Interviewer: The target is a nucleotidyltransferase domain-containing protein from Thermosulfurimonas, with this sequence: MVAPREIQNVEDLREFLRRFVLGRRVRIYLFGSRARGDSTETSDVDLALEGPPEEVRRLLVELSEICEESCLPQKVDLVDLNLVEESFRQRVRKEGILWAP

The starting minibinder has 90 residues: MRWEDLTPEQQERFKRRLRELADELDMRPFVRWVRERRAEDPDYRPPNREMRRAFLREIGVREGSEAARFFEEIARTPKGDDERLWRLVQ

Where do they meet?

Designer: Mostly at target loops, where C71, P73 and K75 accompany the acidic E41 and D44, and at the helical E68 and E69. All structures and outcomes here are predictions, with no affinity measurements behind them. Each variant is compared with its parent, the best design so far.

Interviewer: Take V to G at position 31 with R to A at position 38. The valine touches target T42, P73 and Q74; the arginine hydrogen-bonds to target Q8 and C71 backbones.

Designer: That is predicted to be strongly deleterious, leaving no reliable binding arrangement. Trimming both side chains probably costs packing and hydrogen bonds.

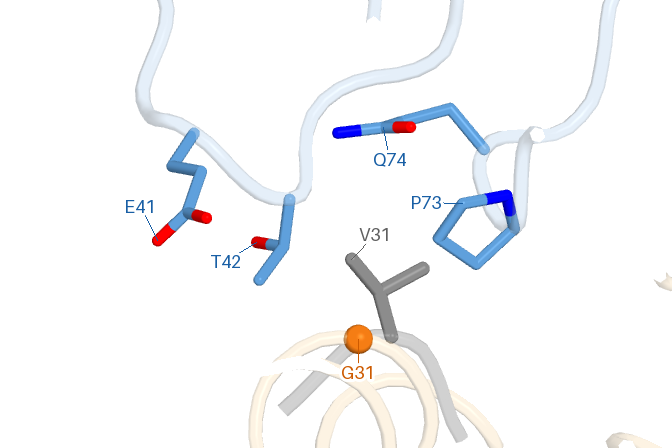
V to G at position 31, on the parent's pose: old side chain gray, new orange, target E41, T42, P73 and Q74 blue. Throughout, dashed lines are the polar contacts of just the one model drawn; the text counts only contacts that most of the models share.

Interviewer: And R to N at position 28, which rests against target T42?

Designer: It is predicted to be neutral, so the parent stays. Asparagine keeps that contact and adds a hydrogen bond, without evident benefit.

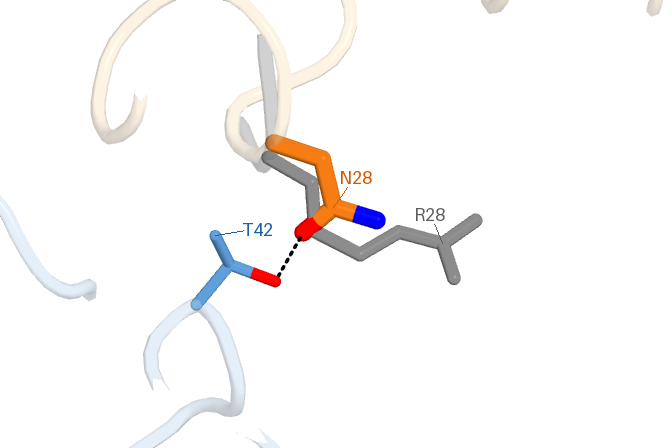
R to N at position 28, with target T42.

Interviewer: What about F to N at position 30, against target P73, with K to L at position 79, salt-bridged to target D44?

Designer: The pair is predicted to be very harmful, and docking becomes uncertain. Losing nonpolar packing, the charge pair or both could explain it.

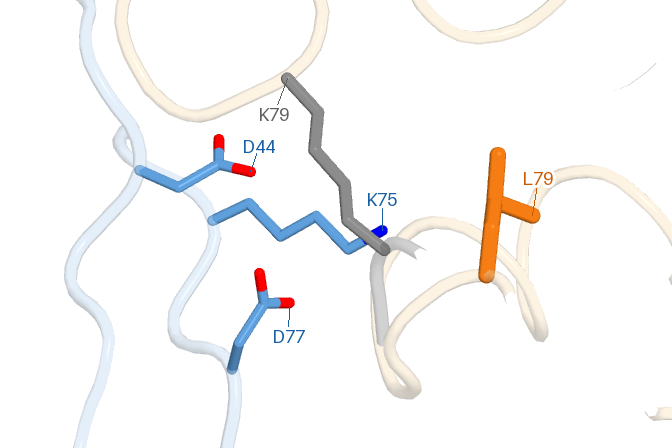
K to L at position 79, on the parent's pose, with target D44.

Interviewer: V to M at position 34, with R to Y at position 45? The valine meets target P73, the arginine target Q8 and C71.

Designer: Together they are predicted to be severely deleterious, with no dependable fit. Methionine may crowd the proline, though tyrosine could equally be responsible.

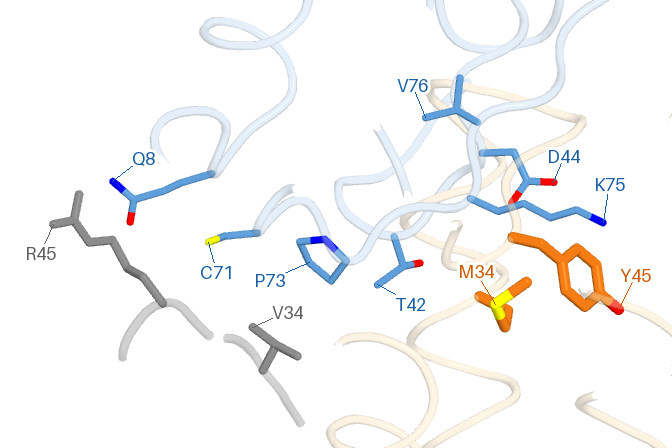
V to M at position 34 and R to Y at position 45, on the parent's pose, with target Q8, C71 and P73.

Interviewer: How does M to V at position 51 fare? The methionine touches target C71.

Designer: This substitution alone is predicted to be very harmful. No convincing complex emerges, perhaps because short, branched valine lacks methionine's reach.

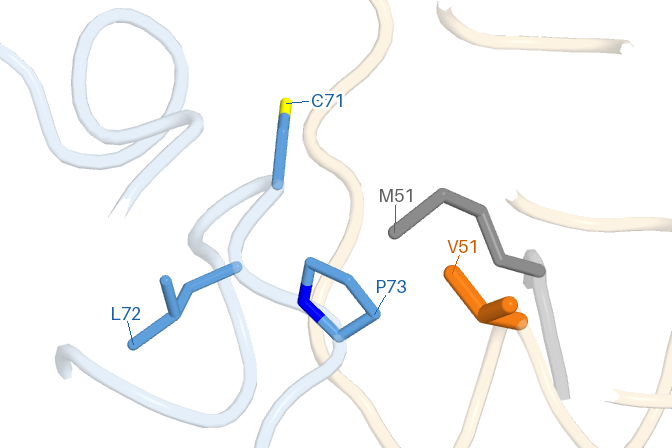
M to V at position 51, on the parent's pose, with target C71, L72 and P73.

Interviewer: Consider R to D at position 52, salt-bridged to target E68, with P to L at position 78, which grazes target D77 and L78.

Designer: The variant is predicted to be strongly deleterious, its placement unresolved. Aspartate could repel the glutamate, but replacing proline may also matter.

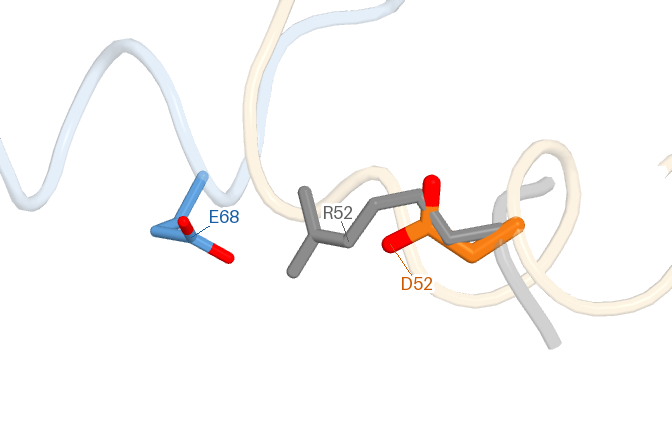
R to D at position 52, on the parent's pose, with target E68.

Interviewer: What of V to Q at position 34 and M to I at position 51, which contact target P73 and C71 respectively?

Designer: They are predicted to be very harmful, without a trustworthy docking. Added polarity or branching may spoil the nonpolar fit.

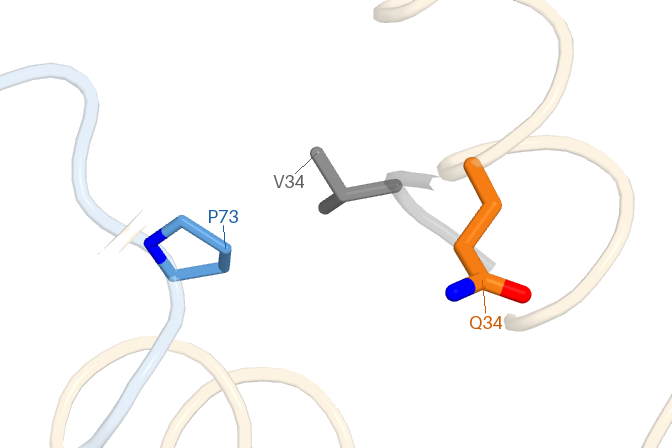
V to Q at position 34, on the parent's pose, with target P73.

Interviewer: R to N at position 38, with A to E at position 75? The arginine bonds to target Q8 and C71 backbones; the alanine brushes target K75.

Designer: This is predicted to be severely deleterious, and the binder has no settled position. Asparagine may be too short for those bonds, though its effect isn't isolated.

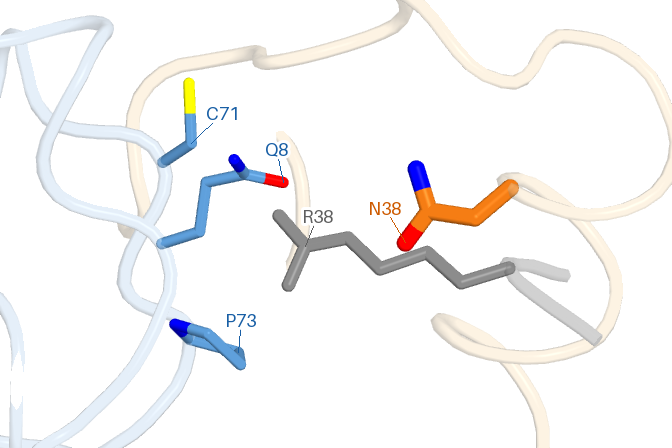
R to N at position 38, on the parent's pose, with target Q8 and C71.

Interviewer: Take M to L at position 27, against target K75, with D to W at position 82, which lacks a stable target contact.

Designer: The pair is predicted to be beneficial and becomes the parent. Leucine still meets the lysine, and tryptophan gains no lasting partner, so the contacts don't explain the improvement.

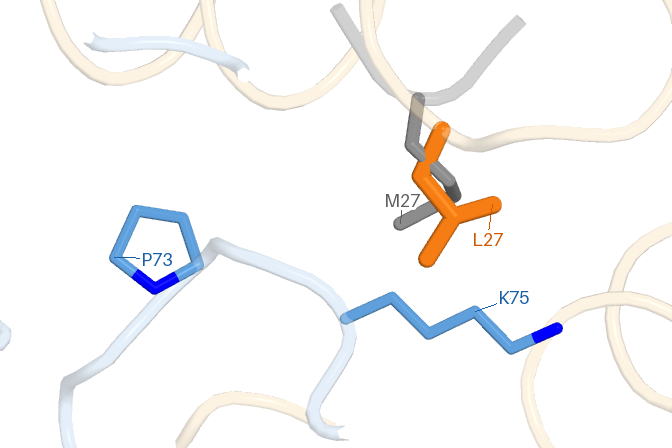
M to L at position 27, with target P73 and K75.

Interviewer: And D to F at position 26, which has no persistent target contact?

Designer: It is predicted to be highly beneficial and carries forward. Phenylalanine has no steady partner either. Binder R19 gains a salt bridge to target D44 as binder K79 loses one, among other shifts. The effect may be indirect, since phenylalanine suits a helix better than aspartate.

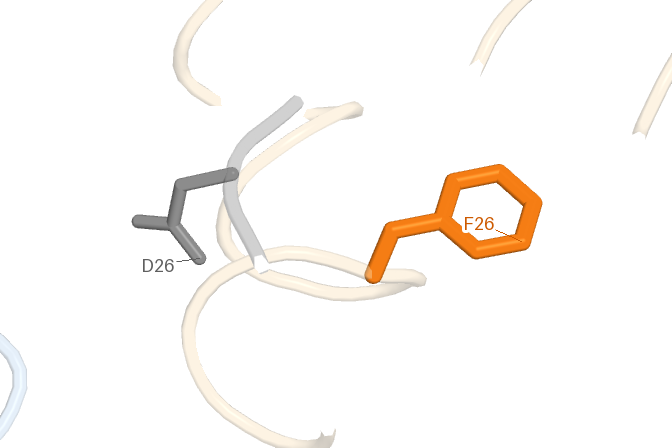
D to F at position 26, with the parent laid onto the new pose.

Interviewer: What about M to V at position 51, against target C71, with P to N at position 78, now without steady contact?

Designer: That is predicted to be harmful. Asparagine reaches target D77 and L78, bonding to the latter's backbone, but valine loses the cysteine contact, which again suggests that reach matters.

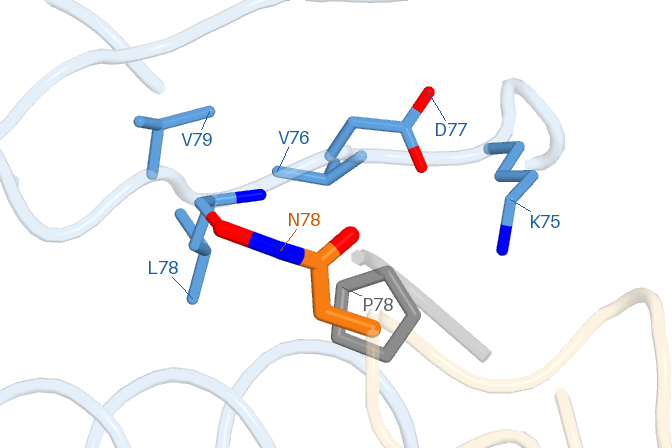
P to N at position 78, with target D77 and L78.

Interviewer: V to F at position 31, with R to N at position 45? The valine touches target E41, T42, P73 and Q74, the arginine target Q8 and C71.

Designer: The combination is predicted to be strongly deleterious. Both positions keep their partners, but binder R28 and V34 lose their packing against target T42 and P73. The bulky ring may displace its neighbours.

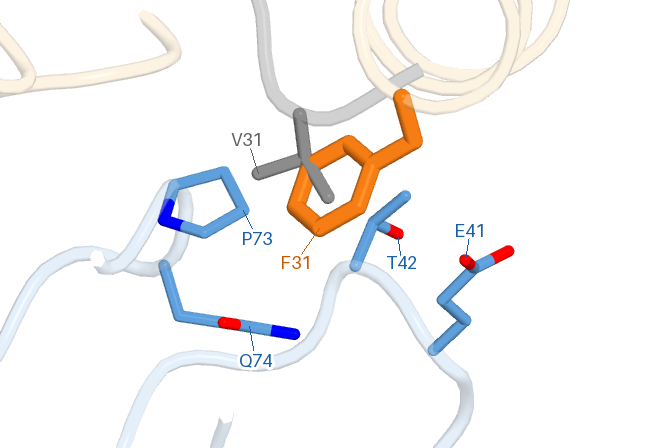
V to F at position 31, with target E41, T42, P73 and Q74.

Interviewer: Consider N to D at position 48 and R to Y at position 49. The asparagine hydrogen-bonds to target E68, S70 and L72 backbones; the arginine pairs with target E68.

Designer: They are predicted to be very harmful, leaving no credible arrangement. Aspartate's side chain cannot donate a hydrogen bond, and both substitutions make the binder more negative beside target glutamates, probably a poor match.

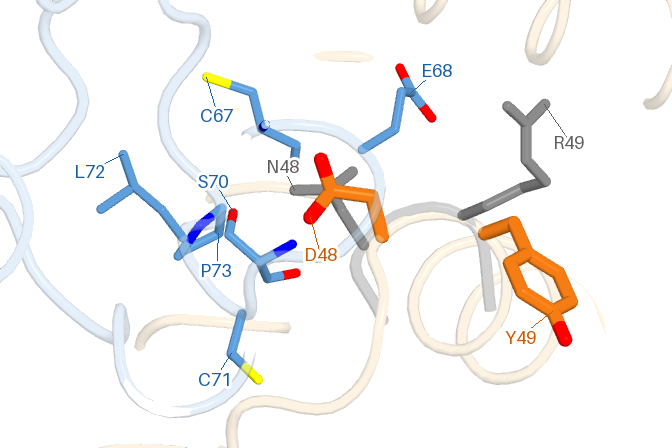
N to D at position 48 and R to Y at position 49, on the parent's pose, with target E68, S70 and L72.

Interviewer: How about F to M at position 30, against target P73, with R to Q at position 35, salt-bridged to target E41?

Designer: This variant is predicted to be helpful and becomes the parent. Methionine only skims the proline, glutamine hydrogen-bonds to the glutamate, and binder R28 gains a bond to target T40. The helix may sit better, through either substitution or both.

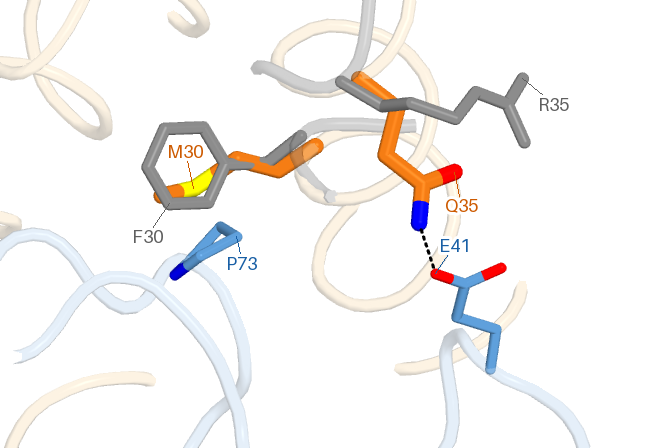
F to M at position 30 and R to Q at position 35, with target P73 and E41.

Interviewer: R to N at position 45, with N to V at position 48? The arginine contacts target R5, Q8 and C71; the asparagine bonds to target E68, S70 and L72.

Designer: The result is predicted to be deleterious. Binder N45 lacks the bond to target R5, and valine, despite added packing, hydrogen-bonds only to target S70. The lost bonds may outweigh that packing.

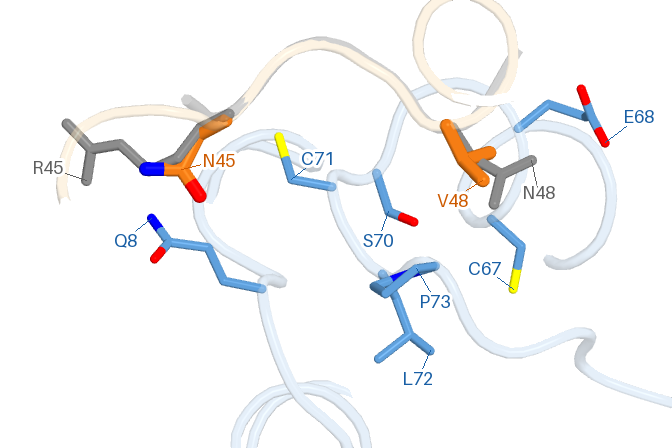
R to N at position 45 and N to V at position 48, with target Q8, E68, S70 and L72.

Interviewer: And V to H at position 31, nestled against target T42, P73 and Q74?

Designer: Histidine is predicted to be harmful. It keeps those contacts and adds target E41, but binder R28 and Q35 lose their hydrogen bonds to the target, suggesting crowding.

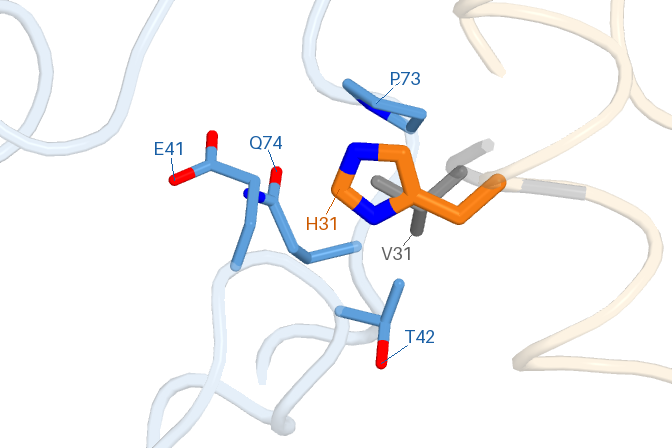
V to H at position 31, with target E41, T42, P73 and Q74.

Interviewer: What of P to V at position 78, lightly touching target K75, D77 and L78?

Designer: It is predicted to be severely deleterious. Valine meets target S64 instead, and binder I74 loses its backbone bond to target K75. Proline's rigidity may hold this loop in shape.

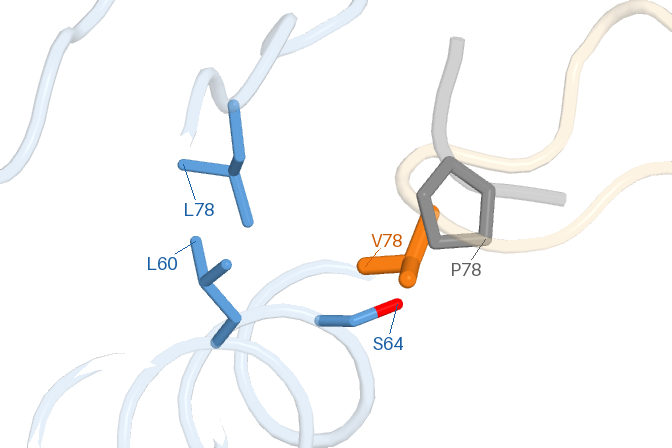
P to V at position 78, with the parent laid onto the new pose, beside target L60, S64 and L78.

Interviewer: Take R to N at position 45, contacting target R5, Q8 and C71, with D to N at position 81, which has no steady target partner.

Designer: Together they are predicted to be harmful. The bond to target R5 disappears, and binder K79 loses its links to target D44 and D77. Either substitution could contribute.

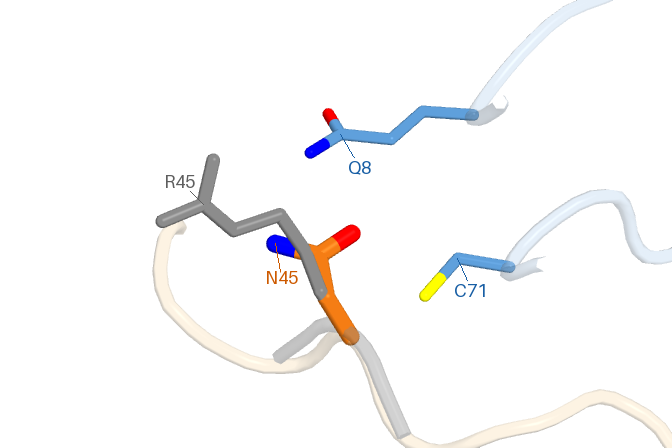
R to N at position 45, with target Q8 and C71.

Interviewer: Which design is best overall?

Designer: The one carrying F26, L27, M30, Q35 and W82, predicted to be far better than the start, with a confidently modelled interface: MRWEDLTPEQQERFKRRLRELADELFLRPMVRWVQERRAEDPDYRPPNREMRRAFLREIGVREGSEAARFFEEIARTPKGDWERLWRLVQ

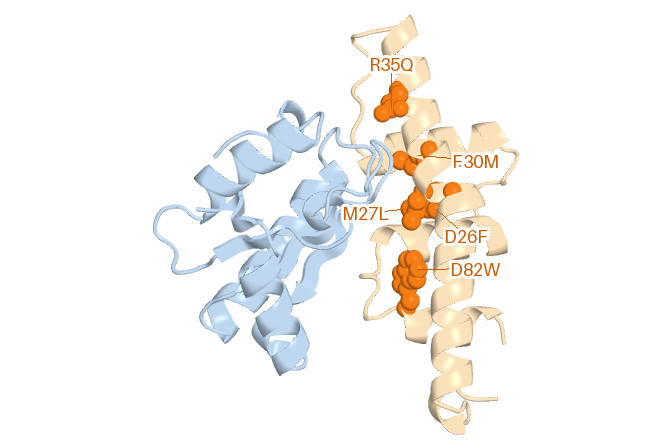
The final complex, target pale blue and binder pale orange, with substituted side chains as orange spheres.

Interviewer: What does this target want from a binder?

Designer: The predictions favor nonpolar packing around target C71 and P73, from compact binder V31 and V34 and long, flexible M51. They favor hydrogen-bond donors to the target backbone, binder R38 and N48, and positive residues facing its acids, binder R49, R52 and K79, although neutral Q35 serves at target E41. Binder R45 also seems worth keeping, but much of this rests on paired substitutions.

Binder F26 and P78 are favored despite little direct contact, possibly for shaping the backbone. In the binder, the predictions argue against rings at position 31, short branched residues at 51, and probably negative charge near target E68.